A helical face beside a stretch of beta strand poses a mixed chemical problem. At this site on an ABM domain-containing protein from Streptosporangiaceae, a binder has to deal with charged side chains, hydrophobic patches and polar backbone all at once. Here an antibody Fv takes on that surface, with each design compared against the best so far, the incumbent. Every structure and every effect on binding comes from computation, not experiment.

The target sequence: MKPAPGIYGLLTVFTLLDGSGEAFDKLAEETVEAVQRNEPDTLLFVCHAVKSAPLQRIVYELYRDEVGYGEHQRQPHMERFATERVKYVLAANVIELSVNAAKVVPLPTRTVL

The starting Fv: VH: QVQLVQSGAEVKKPGSSVKVSCKASGGTLRLHEISWVRQAPGQGLEWMGWIMPVGGLTNYAQKFQGRVIITADESSNTAYMELNSLKSEDTAVYYCAKLLDLSWLFSPPGSDLNQDIWGQGTMVTVSS VL: DIVLTQTPLSLPVSLGDQASISCRSSQSLDDDNEVTFLHWYLQKPGQSPKLLIYKVSDRYSGVPDRFSGSGSGTDFTLKISRVEAEDLGVYFCSQERILKSITFGAGTKLELK

Folding the sequences together gives this model.
């Protein structure tokens, strides 16, 4: 299956400061919740722990197009994420991506009562 | 290795507009905040605004809101600053700058994101 | 807007002197809810500004160790342990809020007596 042209991807590898994992993960979870509520043009926003590197996190993002990425950047929750993560991050590498092929289905979720 | 080269000096009349260009070489502008900073003769530095070329997000200093338009053209790897309704007090050197990116401050040494680079400046003179 | 007040506005020195330049902000830069960074620049005659110190105390690449920055809250200092001829020019402090605004101090001219 070939996705629509113009889908914009971003992959970020964060290396965290010692002891910052829980605080970063809480900030990231709050950010994901705000993305879910407010960003219809954000197609994917997935935060990963890296099993072989406990102080690393990977955020994989897909946007409808570069305009959708611009809308994401101007959100107050993204300003907060960019500002507050400075306290927790030692290093980051960012990679721009285009999508050549994909399969995506909704992730299974847990029901919380 | 990123270099920013600005357009040449301009002489303008009050009420007119100026558009200064800032062309990057040795790297792309895409993920960089490109700021515009001016300096009137004998005066300090005054931040005007920035753009993030990917997605086109801009932020303008309150003083210039409504008069400044900052844009970027990926195909020419060039940022632009347009200042409208010029007054004599707008006489200044205008710099573009790729400032050290605080959102990505932790990128490896030598990364474009860890570079602080200023253009050579463009003198704009506003006189009758 | 945050106002940065530099003192002195002019600092006459002899080569080899220690120099100290102050930057005071109208608001604390240590607010936990907004991460704000203080930086120092040097502008030599006829040149663009060049970054010396970022994040209060971190030396930018290629900056000699005779330059040091310190401070917190509202009060920040740039020190030069032994002034050399290439250190002459105008020093600016600046503050930056991530994805928001940037401001500069008025400058301190370091010049020979």
């Amino acid at each position: 299956m070939k996705p629509a042209p113009g889908i914009y991807g971003l992959l970020t590898v964060f290396t965290l400061l010692d002891g910052s994992g829980e605080a970063f993960d809480k900030l990231a979870e709050e950010t994901v919740e705000a993305v879910q509520r407010n960003e219809p043009d954000t197609l994917l926003f997935v935060c990963h722990a890296v099993k072989s590197a406990p102080l690393q996190r990977i955020v994989y993002e897909l946007y409808r197009d570069e305009v959708g990425y611009g809308e994401h950047q101007r959100q107050p929750h993204m300003e907060r994420f960019a500002t507050e993560r400075v306290k927790y991050v030692l290093a980051a590498n960012v990679i721009e991506l285009s999508v050549n092929a994909a399969k995506v289905v909704p992730l299974p979720t847990r029901t919380v009562l | 290795q990123v270099q920013l080269v600005q357009s040449g000096a301009e002489v303008k009349k009050p009420g007119s507009s100026v558009k200064v260009s800032c062309k990057a070489s040795g790297g792309t502008l895409r993920l960089h905040e490109i700021s515009w900073v001016r300096q009137a003769p004998g005066q300090g530095l005054e931040w005007m605004g920035w753009i993030m070329p990917v997605g086109g997000l801009t932020n303008y200093a309150q003083k210039f809101q409504g008069r400044v338009i900052i844009t970027a053209d990926e195909s020419s790897n060039t940022a632009y600053m347009e200042l409208n309704s010029l007054k004599s007090e707008d006489t200044a050197v205008y710099y573009c700058a790729k400032l050290l990116d605080l959102s990505w401050l932790f990128s490896p040494p030598g990364s474009d994101l860890n570079q602080d680079i200023w253009g050579q400046g463009t003198m704009v003179t506003v006189s009758s | 807007d945050i106002v940065l007040t530099q003192t002195p506005l002019s600092l006459p020195v002899s080569l080899g002197d220690q120099a100290s330049i102050s930057c005071r902000s109208s608001q604390s830069l240590d607010d936990d809810n907004e991460v704000t960074f203080l930086h120092w620049y040097l502008q030599k005659p006829g040149q663009s500004p060049k970054l010396l110190i970022y994040k209060v105390s971190d030396r930018y690449s290629g900056v000699p160790d005779r330059f040091s920055g310190s401070g917190s809250g509202t009060d920040f200092t740039l020190k030069i342990s032994r002034v050399e001829a290439e250190d002459l020019g105008v020093y600016f402090c600046s503050q930056e809020r991530i994805l928001k605004s940037i401001t500069f101090g008025a400058g301190t001219k370091l010049e020979l007596k």

Heavy- and light-chain residues carry the prefixes H: and L:, while target residues have none. Numbering runs sequentially along each chain and follows no antibody scheme.

## CDR-H3 along the strand

Would H:F106→N, H:S107→T, H:P108→N and L:N33→D make the Fv bind better or worse? H:F106 packs against V86 and V89 through A92, H:S107 grazes A92, and H:P108 rests on N93. L:N33 has no steady contact.

Better, by prediction, and this becomes the incumbent. H:N108 hydrogen-bonds to N93, while H:N106 only brushes A91 through N93 and H:T107 brushes A91. L:D33 stays clear, and L:L99 loses its packing on E79. Polar groups may suit this strand, though no single substitution can take the credit.

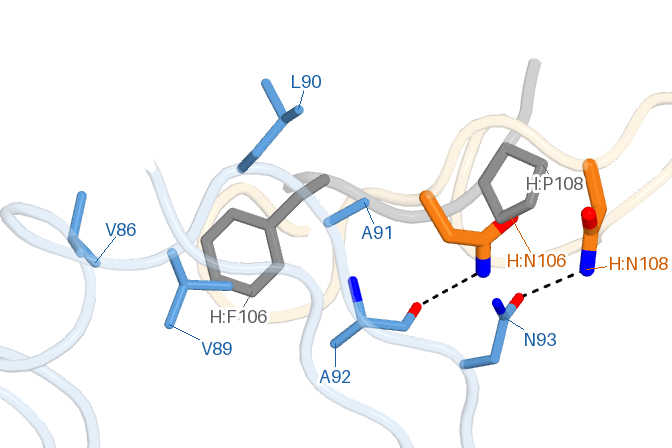
H:F106→N and H:P108→N beside V86 and V89 through N93, with old side chains gray, new ones orange and target residues blue. The close-ups each come from a single predicted structure, whose polar contacts are dashed; the text follows the consensus of the predictions, so the two can differ.

## Two heavy-chain leucines

Is weaker binding predicted for H:L57→A with H:L102→M? In CDR-H2, H:L57 packs on Q73 and R74. In CDR-H3, H:L102 makes no lasting contact.

No, binding is expected to improve, and both are carried forward. H:A57 now sits against G70 and R74, and H:M102 lightly touches V86. A small side chain may let the loop nestle into the space a helical glycine leaves, but the methionine could also contribute.

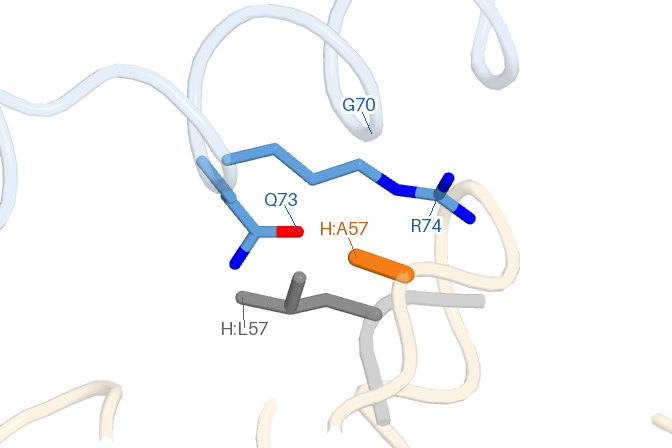
H:L57→A near G70, Q73 and R74.

## Moving arginines

Does combining H:R30→H, H:S103→R, H:N106→R and L:L99→F sacrifice predicted binding strength? H:R30 forms salt bridges with E66 and E96, and H:S103 packs on A82 and hydrogen-bonds to R85. H:N106 skims L90 and A91, while L:L99 is back against E79.

Yes, predicted strength falls sharply, and no reliable binding pose emerges. Histidine is shorter than arginine and mostly neutral, so it is a poor partner for the glutamates. An arginine beside R85 might also be repelled, and either effect could matter.

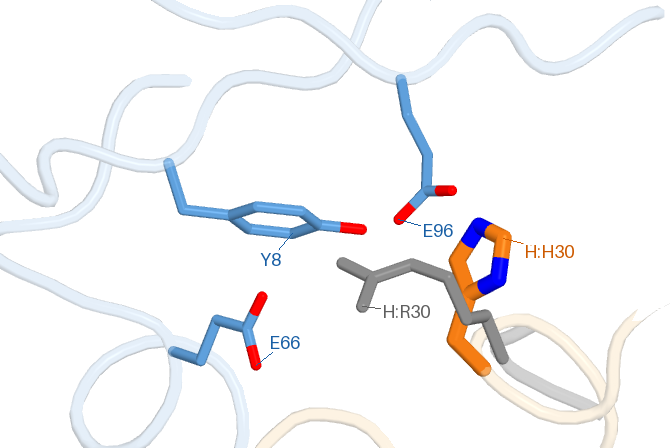
H:R30→H laid onto the incumbent's pose, near Y8, E66 and E96.

## Aspartate in CDR-H2

Would H:G55→D bind better or worse than the incumbent? The glycine lies in glancing contact with E66, V67 and G70 on a target helix.

Far worse, according to the prediction, which cannot place the Fv with confidence. There is probably little room for a side chain here, or the loop may need glycine's backbone freedom. Negative charge near E66 could add to the trouble.

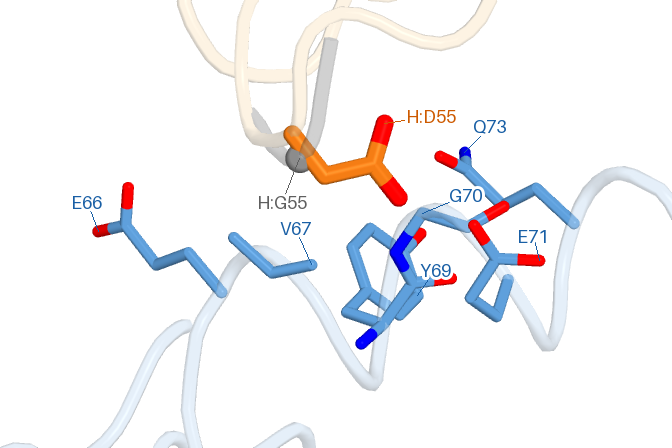
H:G55→D laid onto the incumbent's pose, beside E66, V67, G70 and neighboring helix residues.

## The far end of CDR-H3

Is H:L113→A expected to bind less well than the incumbent? The leucine only just reaches V94.

Yes, weaker binding is predicted. The alanine has no steady contact, and H:S103 loses its packing on A82. That distant change suggests the leucine helps support the long loop.

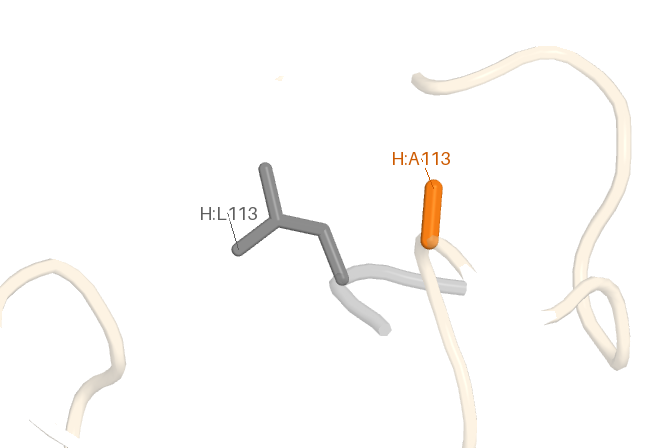
H:L113→A, with the old binder laid onto the new pose and no target residue close enough to draw.

## Around the light-chain contacts

Is predicted strength given up with H:T58→V, L:F37→Y, L:K55→Y and L:L99→P? L:F37 packs on T83 and V86, and L:L99 on E79. H:T58 grazes R74, and L:K55 grazes V86.

Yes, the computed loss is large, and no dependable pose remains. Proline could distort CDR-L3, or the tyrosines could crowd V86, but these possibilities cannot be separated.

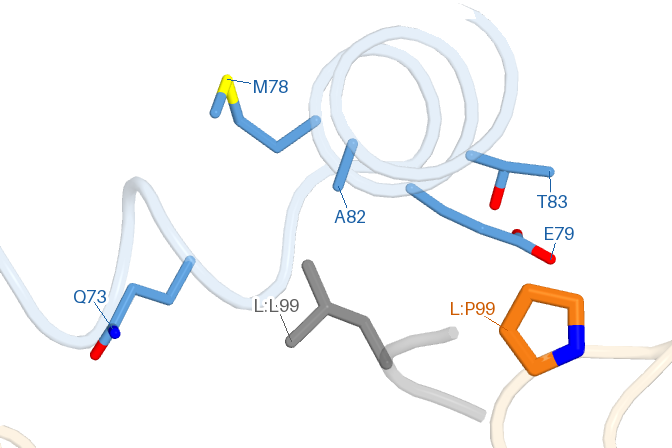
L:L99→P laid onto the incumbent's pose, near Q73, M78, E79, A82 and T83.

## An isomer in CDR-H1

Does H:L31→I help or hurt? The leucine lies across the strand residues V94 and E96.

It hurts predicted binding. Isoleucine keeps the E96 contact but loses V94. It is just as hydrophobic but branches closer to the backbone, so shape is the likely issue.

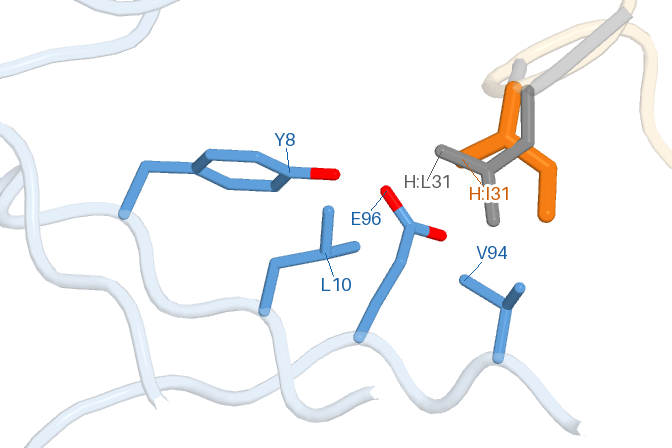
H:L31→I near Y8, L10, V94 and E96.

## A threonine in CDR-L1

Would we expect L:T36→I to bind less well? This threonine has no steady contact with the target.

No, we would expect better binding, and the substitution is kept. Isoleucine also stays off the target, but its neighbors shift. L:V35 moves from T83 to V86, and L:E34 forms a salt bridge with K87 while also approaching the like-charged E84. The benefit probably comes indirectly, through the way the loop sits.

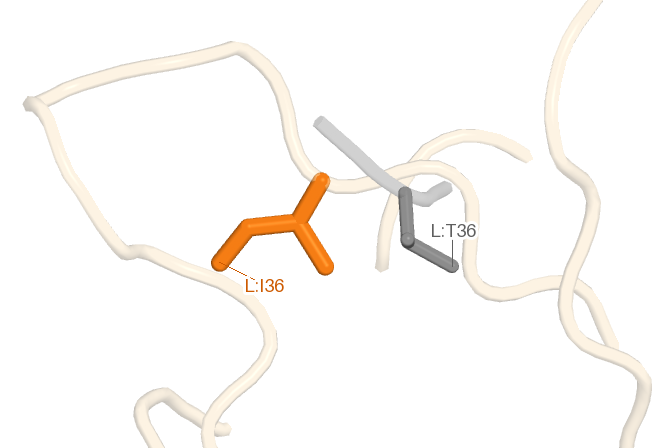
L:T36→I, with the old binder laid onto the new pose and no target residue within drawing range.

## Contacts in four loops

Do H:L31→S, H:M52→Q, H:S103→I and L:R97→N cost modelled binding strength? H:L31 packs on E96 and H:M52 on Q73. H:S103 touches A82 and has a backbone hydrogen bond to R85, while L:R97 makes a salt bridge with E79.

Yes, a great deal in the model, which finds no convincing pose. The design reduces hydrophobic surface at H:31 and H:52, removes a charge partner for E79 and adds bulk beside R85. Any of these could be responsible.

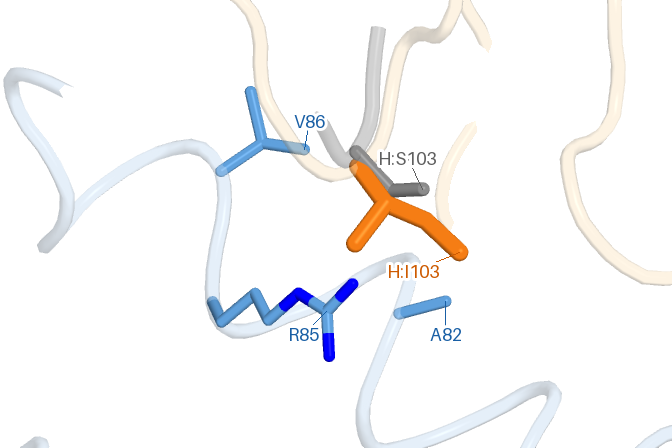
H:S103→I laid onto the incumbent's pose, beside A82, R85 and V86.

## Across the heavy-chain loops

Would H:R30→H, H:M52→S, H:A57→W and H:N106→L bind better or worse? H:R30 pairs with E66 and E96, H:M52 rests on Q73, H:A57 on G70 and R74, and H:N106 on A91.

Much worse is the prediction, with no trustworthy pose. The arginine is removed again, and tryptophan may not fit where alanine meets the helix. Both designs with H:R30→H fare badly, but both also change H:N106, so neither isolates the cause.

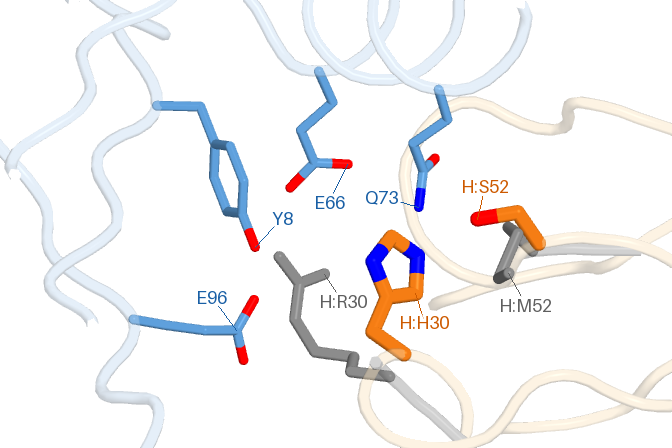
H:R30→H and H:M52→S laid onto the incumbent's pose, near Y8, E66, Q73 and E96.

## Proline in CDR-H2

Should weaker binding be expected from H:G55→P? The incumbent's glycine skims E66, V67 and G70.

Yes, far weaker binding is predicted. Proline does pack on G70, but H:A57 loses its hold on G70 and R74. The ring may push the loop off the helix or force a different turn. Since proline is neutral, charge cannot be the whole story at this position.

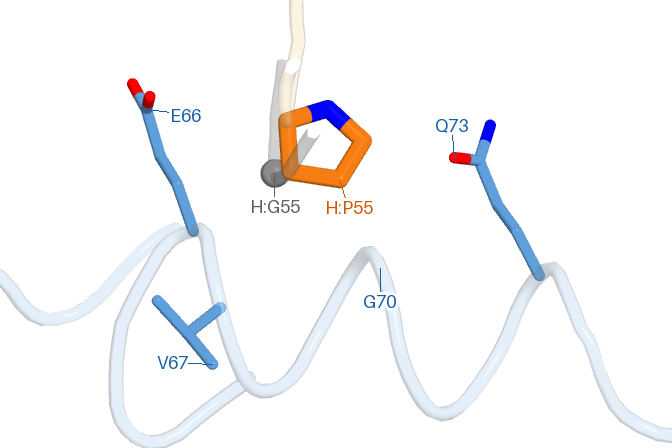
H:G55→P beside E66, V67, G70 and Q73.

## Close relatives in the light chain

Does pairing L:D32→E with L:I98→L sacrifice computed strength? L:D32 brushes K87, and L:I98 packs on A82.

No, predicted strength is about the same, and the incumbent stays. Leucine still covers A82, suggesting that either isomer fits. L:E32 has no steady contact and L:E34 loses its salt bridge to K87, while H:L31 gains packing on V94. These changes may offset one another or simply matter little.

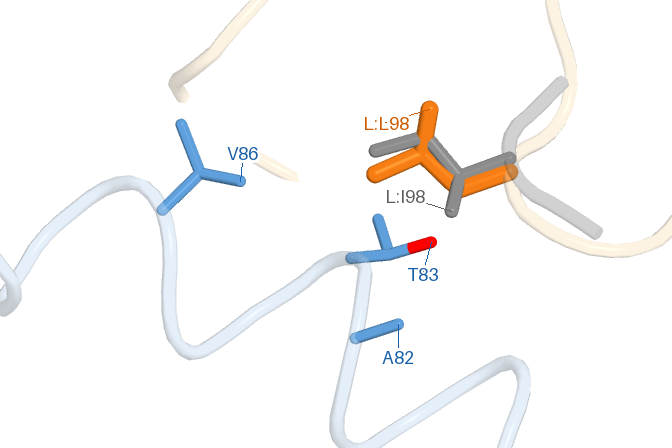
L:I98→L near A82, T83 and V86.

## Redistributing hydrophobic bulk

Would H:V54→A, H:A57→M, L:F37→A and L:I98→F improve predicted binding or weaken it? H:V54 packs among Y8, E66 and Y69, and H:A57 against G70 and R74. L:F37 covers T83 and V86, and L:I98 covers A82.

They weaken it greatly in the prediction, leaving the pose uncertain. The new alanines may leave gaps, while the larger residues may crowd G70 and A82. Which matters most is unresolved.

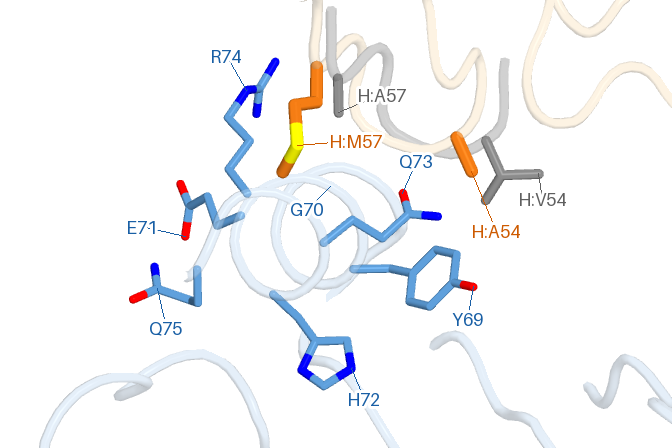
H:V54→A and H:A57→M laid onto the incumbent's pose, along Y69 through Q75.

## Isoleucine in CDR-H2

Would one anticipate a drop in predicted binding with H:G55→I? Here too the starting point is a glycine lightly touching E66, V67 and G70.

Yes, a steep drop is predicted, with no credible pose. Acidic, cyclic and branched hydrophobic replacements all fare badly. Lack of space, or a backbone shape that favors glycine, would explain all three.

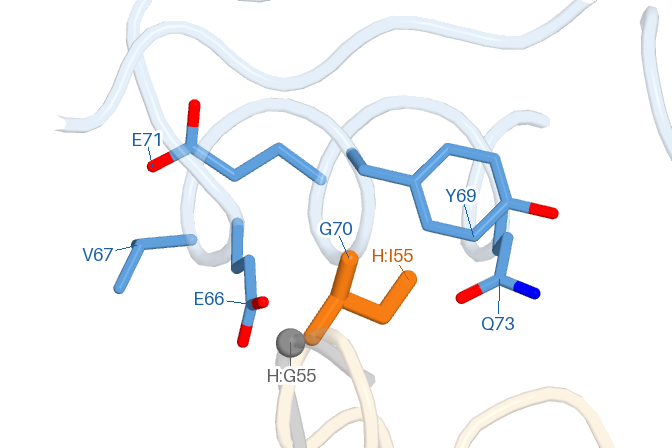
H:G55→I laid onto the incumbent's pose, beside E66, V67, G70 and nearby helix residues.

## Charged and nonpolar contacts

Is predicted strength sacrificed by H:R30→I, H:A57→M, H:L105→N and L:K100→R? H:R30 forms salt bridges with E66 and E96, as L:K100 does with E79. H:A57 packs on G70 and R74, and H:L105 grazes L90 through A92.

Yes, modelled strength falls a long way, and the Fv finds no assured placement. Isoleucine cannot replace arginine's charge pairing, and H:57 is again enlarged. Both are plausible causes, though the other substitutions may share the blame.

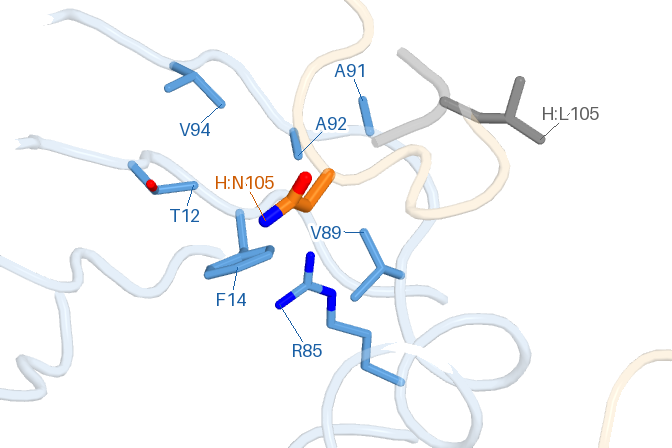
H:L105→N laid onto the incumbent's pose, near T12, F14, R85, V89, A91, A92 and V94.

## Threonine in CDR-H2

Would H:P53→T bind better or worse? The proline sits between H:M52 and H:V54 and has no steady target contact of its own.

Better, as computed, so it is carried forward. Threonine makes no steady contact either. Elsewhere, H:N108 gains a hydrogen bond to the backbone of V94, H:R30 loses packing on E96 while keeping its salt bridges, and L:E34 loses its bridge to K87. Removing proline may relax the loop, but the contacts do not clearly explain the gain.

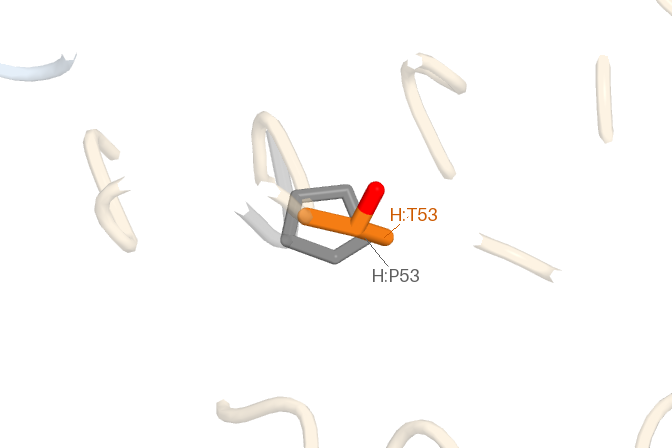
H:P53→T, with no target residue near enough to draw.

## The resulting Fv

That design is the best overall, with a confidently modelled interface and far better predicted binding than the start. It carries H:P53→T, H:L57→A, H:L102→M, H:F106→N, H:S107→T, H:P108→N, L:N33→D and L:T36→I.

Its sequence: VH: QVQLVQSGAEVKKPGSSVKVSCKASGGTLRLHEISWVRQAPGQGLEWMGWIMTVGGATNYAQKFQGRVIITADESSNTAYMELNSLKSEDTAVYYCAKLLDMSWLNTNPGSDLNQDIWGQGTMVTVSS VL: DIVLTQTPLSLPVSLGDQASISCRSSQSLDDDDEVIFLHWYLQKPGQSPKLLIYKVSDRYSGVPDRFSGSGSGTDFTLKISRVEAEDLGVYFCSQERILKSITFGAGTKLELK

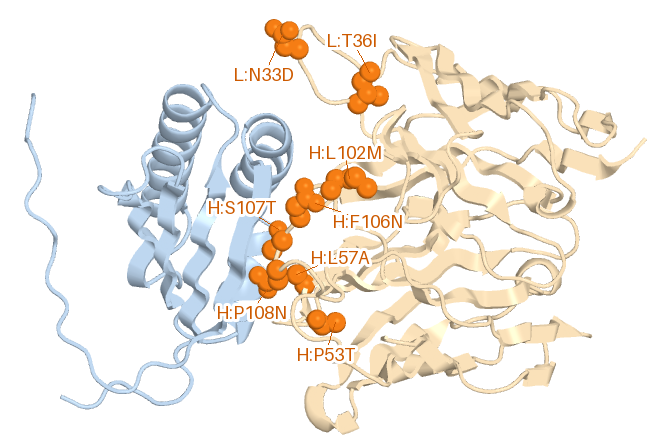
The whole final complex, with the target pale blue, the binder pale orange and side chains that differ from the start as orange spheres.

## What this target wants

Along the strand from L90 to V94, the predictions favor a loop that hydrogen-bonds to the target's backbone. In the final model, H:N106 bonds to L90 and A92, and H:N108 to A92 and V94, with H:T107 packing between them. The aromatic H:W104 lies against T12, F14, R85 and A92, although its importance is never tested by substitution.

Against the helix from E66 to R74, they favor a close fit: glycine at H:55, a small residue at H:57, and nonpolar packing from H:V54 and H:M52. The best models also keep a positive H:R30 between E66 and E96, with leucine preferred to isoleucine at H:31. From M78 to K87, the light chain supplies hydrophobic cover through L:V35, L:F37, L:I98 and L:L99, with L:K100 against E79. The evidence for many of these positions comes only from grouped substitutions.

The clearest things to avoid, on these predictions, are replacing H:G55, changing the branching at H:31 and trimming H:L113. Enlarging H:A57 and removing H:R30 are also suspect. Positions just off the interface deserve attention too, since threonine at H:53 and isoleucine at L:36 each improve predicted binding without steadily touching the target.